Mutating a helical minibinder against a TetR/AcrR family regulator

The target was a TetR/AcrR family transcriptional regulator from Micrococcales. Its binding site was mostly helical, combining small nonpolar side chains with polar and charged ones.

Target sequence: MTPDDMAARPQRGHARERGRPRHPDIDAAIVAAALELLAEVGYAGFTIAGVARRAGVSKPTVYRRWAQKSQLVVEAMATQMPRETGVRIGSVAEQLLDYATRLSVTLTHTPLGRVLPGLVAAMETDPQLATSYRTLIIEPTRRLWRDAVERGMAAGELLPDTDVEFVLDALAGPLYVRVLITGAPADPDAPRLAVQLVLARYGMAPASGVPRHPYRTANAGATP

Starting binder, 86 residues: MRRDRPKNIYARQYEKALRFYKEADKKFAEDMKRAGKDKEKQKRLRKYYRIVKEELLVMIKFYGIADRAQRRRDRDRDRRDRDRDR

Co-folded model of the target and the binder:
Amino acid sequence: MTPDDMAARPQRGHARERGRPRHPDIDAAIVAAALELLAEVGYAGFTIAGVARRAGVSKPTVYRRWAQKSQLVVEAMATQMPRETGVRIGSVAEQLLDYATRLSVTLTHTPLGRVLPGLVAAMETDPQLATSYRTLIIEPTRRLWRDAVERGMAAGELLPDTDVEFVLDALAGPLYVRVLITGAPADPDAPRLAVQLVLARYGMAPASGVPRHPYRTANAGATP
Amino acid sequence: MRRDRPKNIYARQYEKALRFYKEADKKFAEDMKRAGKDKEKQKRLRKYYRIVKEELLVMIKFYGIADRAQRRRDRDRDRRDRDRDR
Repeated sequence: MTPDDMAARPQRGHARERGRPRHPDIDAAIVAAALELLAEVGYAGFTIAGVARRAGVSKPTVYRRWAQKSQLVVEAMATQMPRETGVRIGSVAEQLLDYATRLSVTLTHTPLGRVLPGLVAAMETDPQLATSYRTLIIEPTRRLWRDAVERGMAAGELLPDTDVEFVLDALAGPLYVRVLITGAPADPDAPRLAVQLVLARYGMAPASGVPRHPYRTANAGATP
Repeated sequence: MRRDRPKNIYARQYEKALRFYKEADKKFAEDMKRAGKDKEKQKRLRKYYRIVKEELLVMIKFYGIADRAQRRRDRDRDRRDRDRDR
């Protein structure tokens, strides 16, 4: 993650790549009130009137800055996203581990994870929410991860036939299953295990010509 | 507090972030106990929870500063109202 990536983040500079809030003190109060309300009542119970009341401003004041509640919710959530100061030094494995670890932390140790299941459910019936969330949160995050995977392919750290989009899904999937489906406690090792699975399929040996550990127990016929 | 003003939104978010930080300390202790004498797992847990605390400290710092700024604005408004009052 670079300063430019941080400048795209909503808390301070998400607006710098797309513009910035014109009145930071008032916008910050509205955003904080939105976060509080979202955490208390979820997306379905979230209203602009509730935000305005908590922020101590009028409803028109909120509407002037955010035309729809979905925009406000997504911007407020984006302020809770970790600053992605991705490690660009080191192997692709180390970079992906850092990214997956930070996602795990966000999902399990910050307020964002508590509201996410309800938000995901709401995206099913609210296209504006789904578009905002994917555009402002998901796509920038995936671009960062995709760039790392593609660099690893170009550097010979990952196989040329790496399915980039599948790798991104495989890294994030185990983390989301616990938050959205099973409700199981977070596993601090899940990021490492996910990276290990990706490398078992797509990793190249550090030394040229060293065979990867095959999926079968016998070496005969185990070549790619 | 001498004034009856309700806690501002930043103060409430600051307190929430502090609660998450304390919860992280408790979770860290529990995870370390379950790791037992596995030194590699202990090392990974210490790194993981360092990242947890770093993220929460960003929130704590932001809301702490915003809370203090809001309290200053509130005091300045109260002073102006008292001067104009009646």

All structures and changes in binding described here were computed, and none was measured. Each mutant was compared with the template, the best design up to that point. Binder residues are spelled out, while three-letter names belong to the target.

1. The first mutant changed glutamine 13 to methionine and tyrosine 48 to leucine. The glutamine, in helix 1, grazed Ala32 and Glu36. The tyrosine, in helix 2, lay against Thr101, Val105, His109 and Pro188 and hydrogen-bonded to Ser104 and His109. Computed binding went down sharply. No reliable pose emerged, and either mutation could have been responsible.

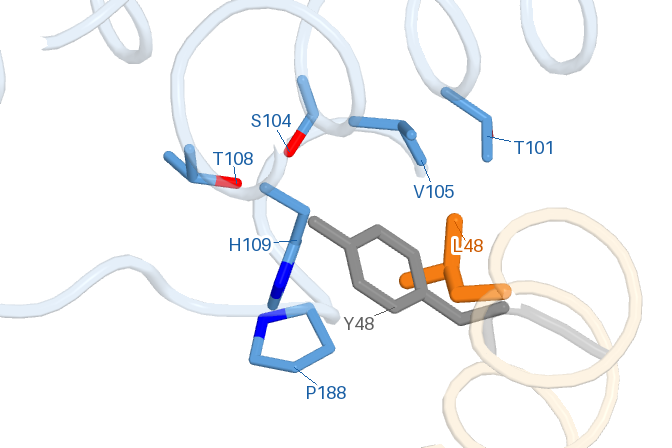
Tyrosine 48 (gray) to leucine (orange), overlaid on the template's pose, with target residues including Ser104, Val105 and His109 in blue. The close-ups each come from a single predicted structure, whose polar contacts are dashed; the description keeps to bonds found in a majority of the models.

2. Next came arginine 44 to lysine and arginine 73 to methionine, both in helix 2, where the arginines formed salt bridges with Asp189 and Asp25 respectively. The mutant ranked far lower and could not be placed with confidence. Lysine's shorter reach or methionine's lack of charge may have mattered.

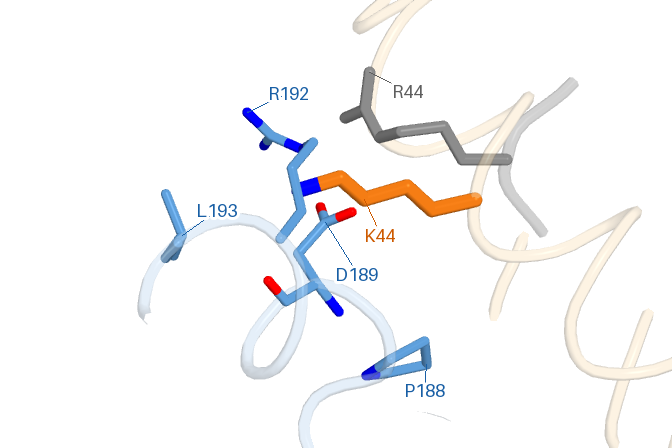
Arginine 44 to lysine, overlaid on the template's pose near Asp189 and Arg192.

3. Mutating glutamate 55 to alanine trimmed a helix 2 side chain that touched Pro82 and Val105 and paired with Arg102. Predicted binding was much weaker, with no dependable pose. The salt bridge, the packing or both probably helped seat the helix.

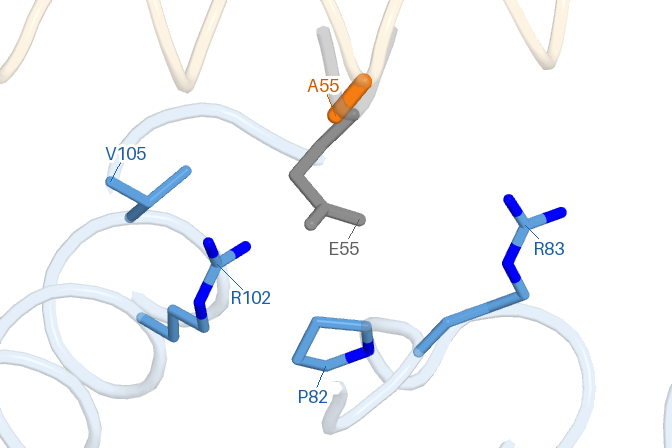
Glutamate 55 to alanine, overlaid on the template's pose near Pro82, Arg102 and Val105.

4. Arginine 44 to isoleucine replaced a residue that paired with Asp189 but also rested against the similarly charged Arg192. This mutant underperformed badly in silico. Isoleucine touched both residues without a salt bridge, suggesting that the attraction had outweighed the repulsion. A new bridge from glutamate 54 to Arg102 did not compensate.

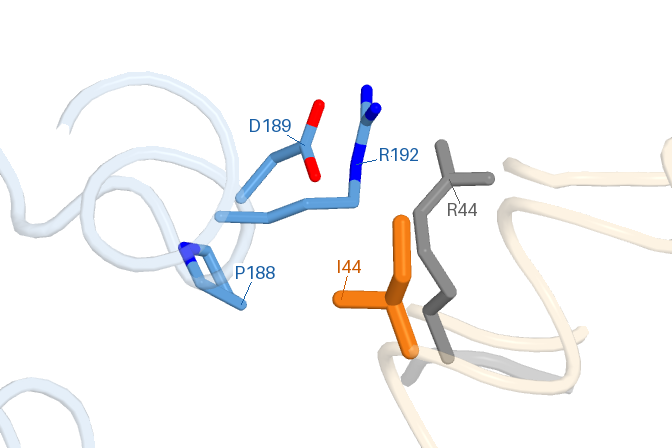
Arginine 44 to isoleucine beside Pro188, Asp189 and Arg192.

5. Glutamine 13 to methionine was then made alone, at the position that had grazed Ala32 and Glu36. It ranked higher and became the template. Methionine packed against Glu36, plausibly filling the space better, although tyrosine 48 lost its hydrogen bond to His109. This pointed to leucine 48 as the first mutant's problem.

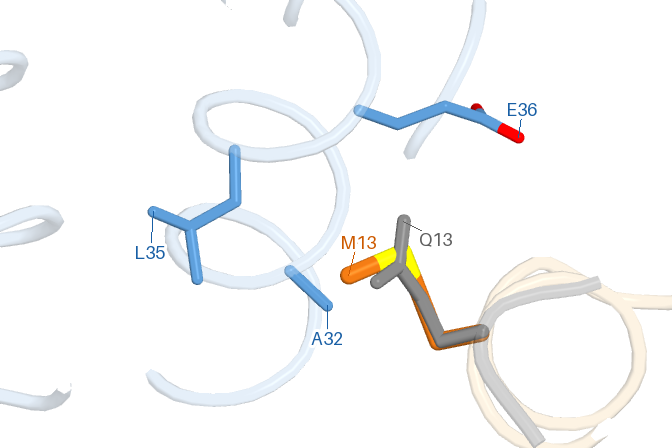
Glutamine 13 to methionine near Ala32, Leu35 and Glu36.

6. Tyrosine 48 to leucine was paired with phenylalanine 62 to tryptophan, further along helix 2. The tyrosine still had its packing and its bond to Ser104, while the phenylalanine only brushed Ala28. Computed binding fell steeply, leaving no credible pose. That fit a need for tyrosine 48, though the bulkier tryptophan could have contributed.

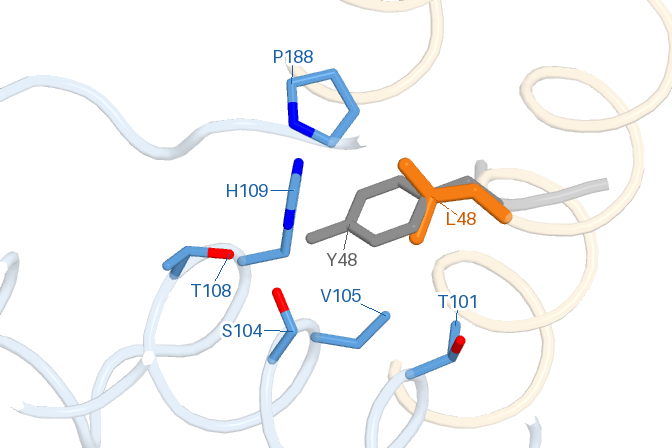
Tyrosine 48 to leucine among Thr101, Ser104, Val105, His109 and Pro188.

7. Arginine 12 to phenylalanine, in helix 1, and arginine 44 to glutamate replaced the salt-bridge partners of Glu36 and Asp189. The pair ranked far lower, and its placement was uncertain. Losing both attractions, and putting an acid near Asp189, was a likely cause.

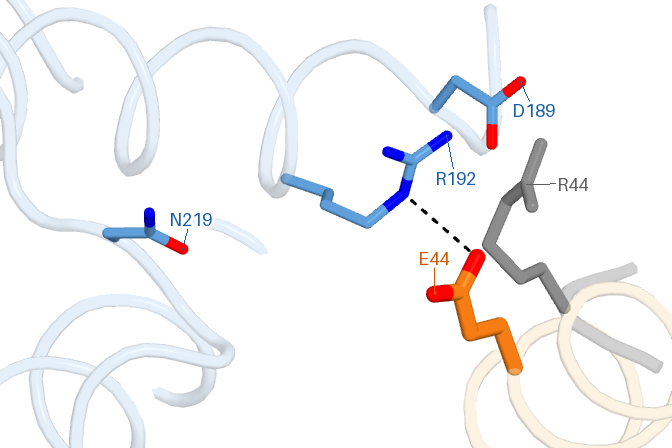
Arginine 44 to glutamate near Asp189 and Arg192.

8. This mutant combined tyrosine 10 to serine with arginine 73 to lysine. The helix 1 tyrosine covered Ala28, Ala29 and Ala32 and hydrogen-bonded to the Ala29 backbone, while the arginine had no stable contact in this template. Predicted binding was far weaker. Serine scarcely reached Ala29, and lysine rested on Asp25. Uncovering the alanine patch probably cost more than new contacts elsewhere returned.

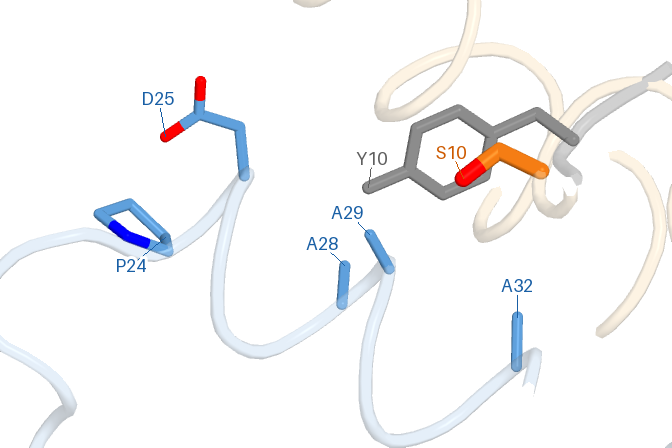
Tyrosine 10 to serine beside Ala28, Ala29 and Ala32.

9. Tyrosine 48 to phenylalanine removed only the hydroxyl that bonded to Ser104. Computed binding went down. The ring still met Thr101, Val105, His109 and Pro188, so the hydrogen bond appeared to add something beyond packing.

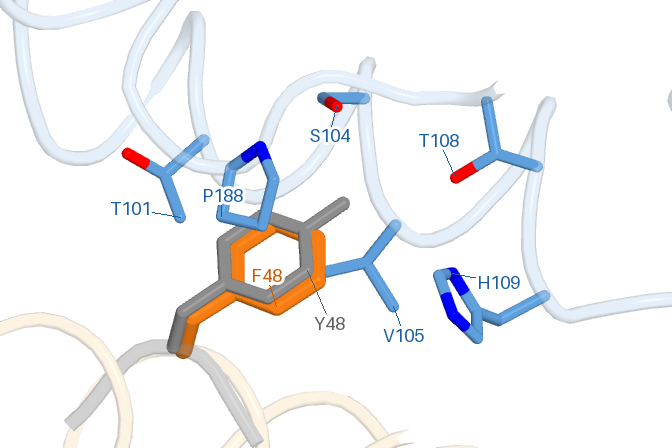
Tyrosine 48 to phenylalanine near Ser104, Val105 and His109.

10. Phenylalanine 20 to leucine came with tyrosine 48 to histidine. The helix 1 phenylalanine lay against His109, Thr110, Pro111 and Arg114, and the tyrosine occupied its site by Ser104 and Val105. In silico, the mutant underperformed by a wide margin and gave no trustworthy pose. Both replacements were smaller and may have left gaps around His109.

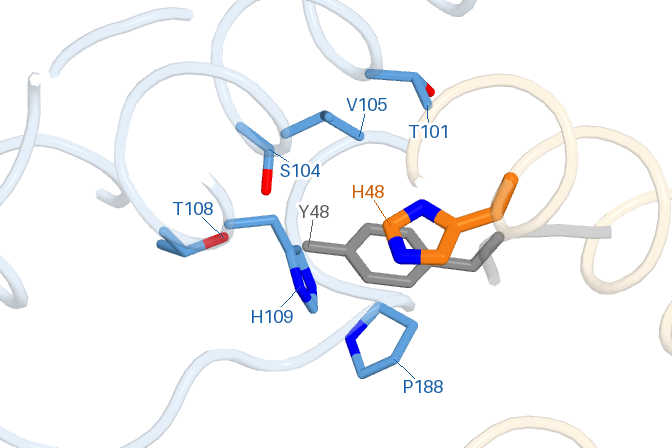
Tyrosine 48 to histidine with Ser104, His109 and Pro188.

11. Lysine 47 to leucine and valine 52 to proline both fell in helix 2. The lysine skimmed Pro224, and the valine sat against Val105 and His109. Predicted binding weakened greatly, and the pose was unresolved. Proline cannot donate a backbone hydrogen bond, making a disrupted helix the natural suspect, though it was not tested alone.

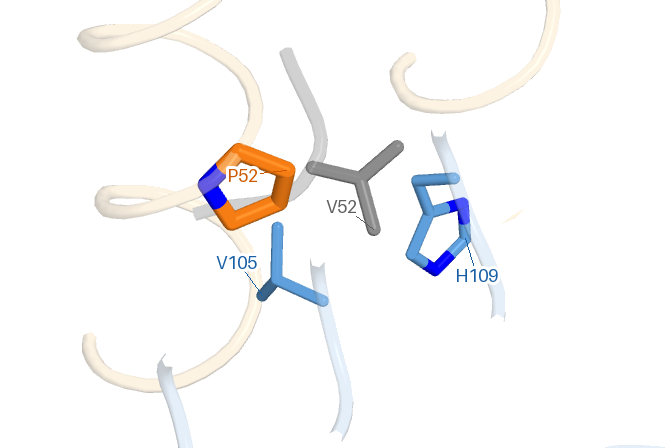
Valine 52 to proline beside Val105 and His109.

12. Lysine 16 to serine shortened a helix 1 residue in marginal contact with Glu36. Computed binding was essentially unchanged, and the template was kept. Serine made no lasting contact, so this position seemed to contribute little.

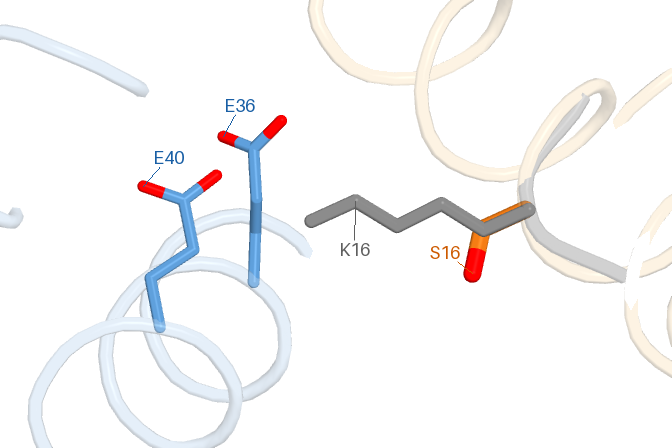
Lysine 16 to serine near Glu36 and Glu40.

13. Tyrosine 63 to histidine altered a helix 2 ring that lightly touched Ala32, Leu35 and Gln80. The mutant ranked much lower. Histidine only brushed Ala32, and arginine 12 now lay near the positive Arg54, but these changes did not clearly explain so large a drop.

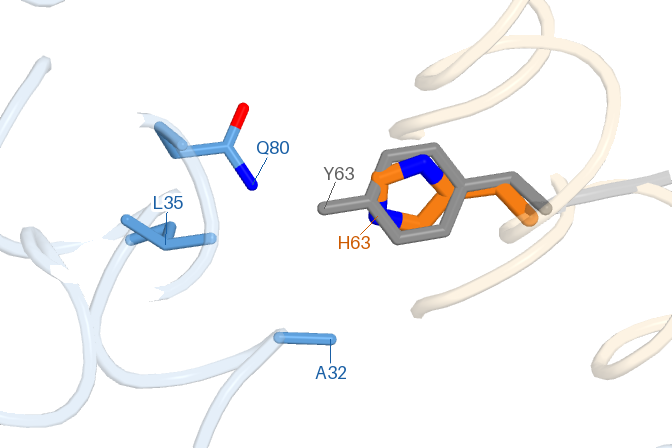
Tyrosine 63 to histidine near Ala32, Leu35 and Gln80.

14. Tyrosine 10 to phenylalanine was combined with valine 52 to alanine. The tyrosine covered the alanine patch and bonded to the Ala29 backbone, while the valine touched Val105 and His109. This mutant outperformed the template in silico and replaced it. Both new residues kept the old packing partners, and tyrosine 48 gained packing against Ser104. Alanine may have let the helix settle closer, or phenylalanine may have suited the nonpolar patch better; their effects were not separated.

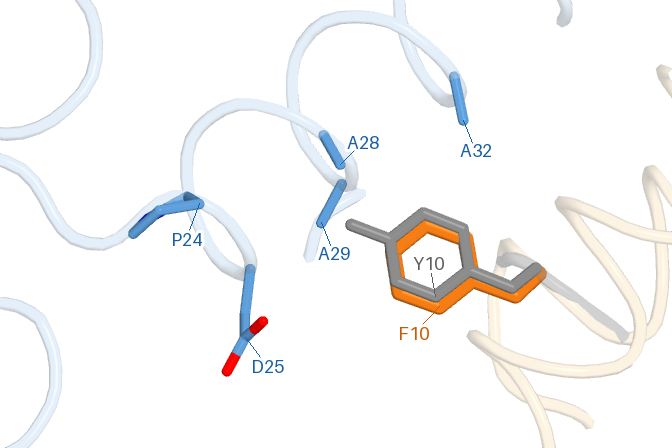
Tyrosine 10 to phenylalanine beside Ala28, Ala29 and Ala32.

15. Arginine 12 to glutamate reversed the charge paired with Glu36, while arginine 84 to tryptophan changed a residue late in helix 2 with no regular target contact. Computed binding dropped heavily. Neither new residue held a contact, the pose moved, and phenylalanine 10 lost its packing on Ala32. Repulsion from Glu36 was a plausible cause.

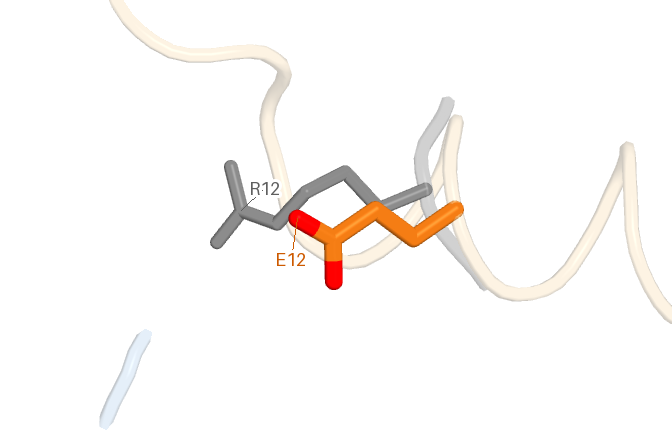
Arginine 12 to glutamate, with the template overlaid on the new pose and no target residue near enough to draw.

16. Methionine 13 to phenylalanine accompanied tyrosine 63 to phenylalanine. The methionine lay against Leu35 and Glu36, and the tyrosine grazed Ala32 and Leu35. Predicted binding was much weaker. Phenylalanine 13 additionally reached Pro111 and phenylalanine 63 packed against Ala32 and Leu35, but the binder shifted, bringing arginine 12 near Arg54. The added contacts may have come at the expense of overall fit.

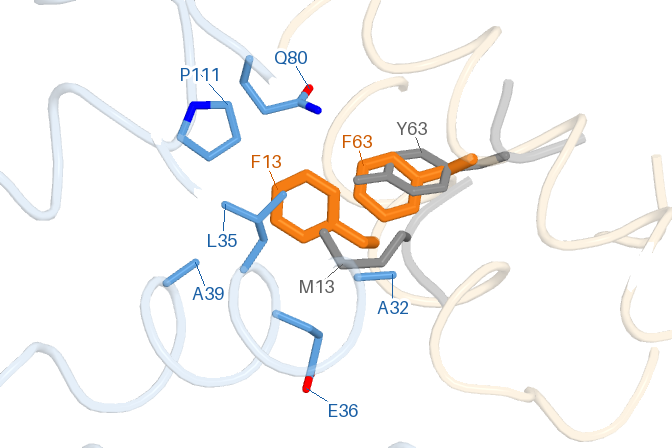
Methionine 13 to phenylalanine and tyrosine 63 to phenylalanine, with Ala32, Leu35, Glu36 and Pro111.

The best design was mutant 14, which ranked higher than the start and had a confidently predicted interface. It carried tyrosine 10 to phenylalanine, glutamine 13 to methionine and valine 52 to alanine.

Final sequence: MRRDRPKNIFARMYEKALRFYKEADKKFAEDMKRAGKDKEKQKRLRKYYRIAKEELLVMIKFYGIADRAQRRRDRDRDRRDRDRDR

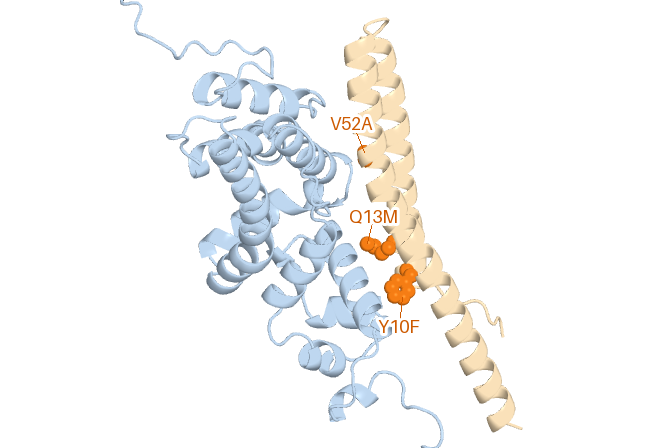
The final complex, with the target pale blue, the binder pale orange and the mutated side chains as orange spheres.

Overall, the predictions favored aromatic packing supported by complementary charges. On helix 1, that meant a ring at position 10 over Ala28, Ala29 and Ala32, arginine 12 and a flexible methionine 13 against Glu36, and probably phenylalanine 20 by Pro111. On helix 2, they favored tyrosine 48 with its hydroxyl on Ser104, arginine 44 facing Asp189, and a small nonpolar residue at 52. Glutamate 55 and tyrosine 63 were also worth keeping, since replacing either alone was costly, even though neither was prominent in the final interface. The changes to avoid, several seen only in double mutants, were acids at 12 or 44, smaller side chains in place of the interface rings, proline within helix 2, and phenylalanines at 13 and 63 together.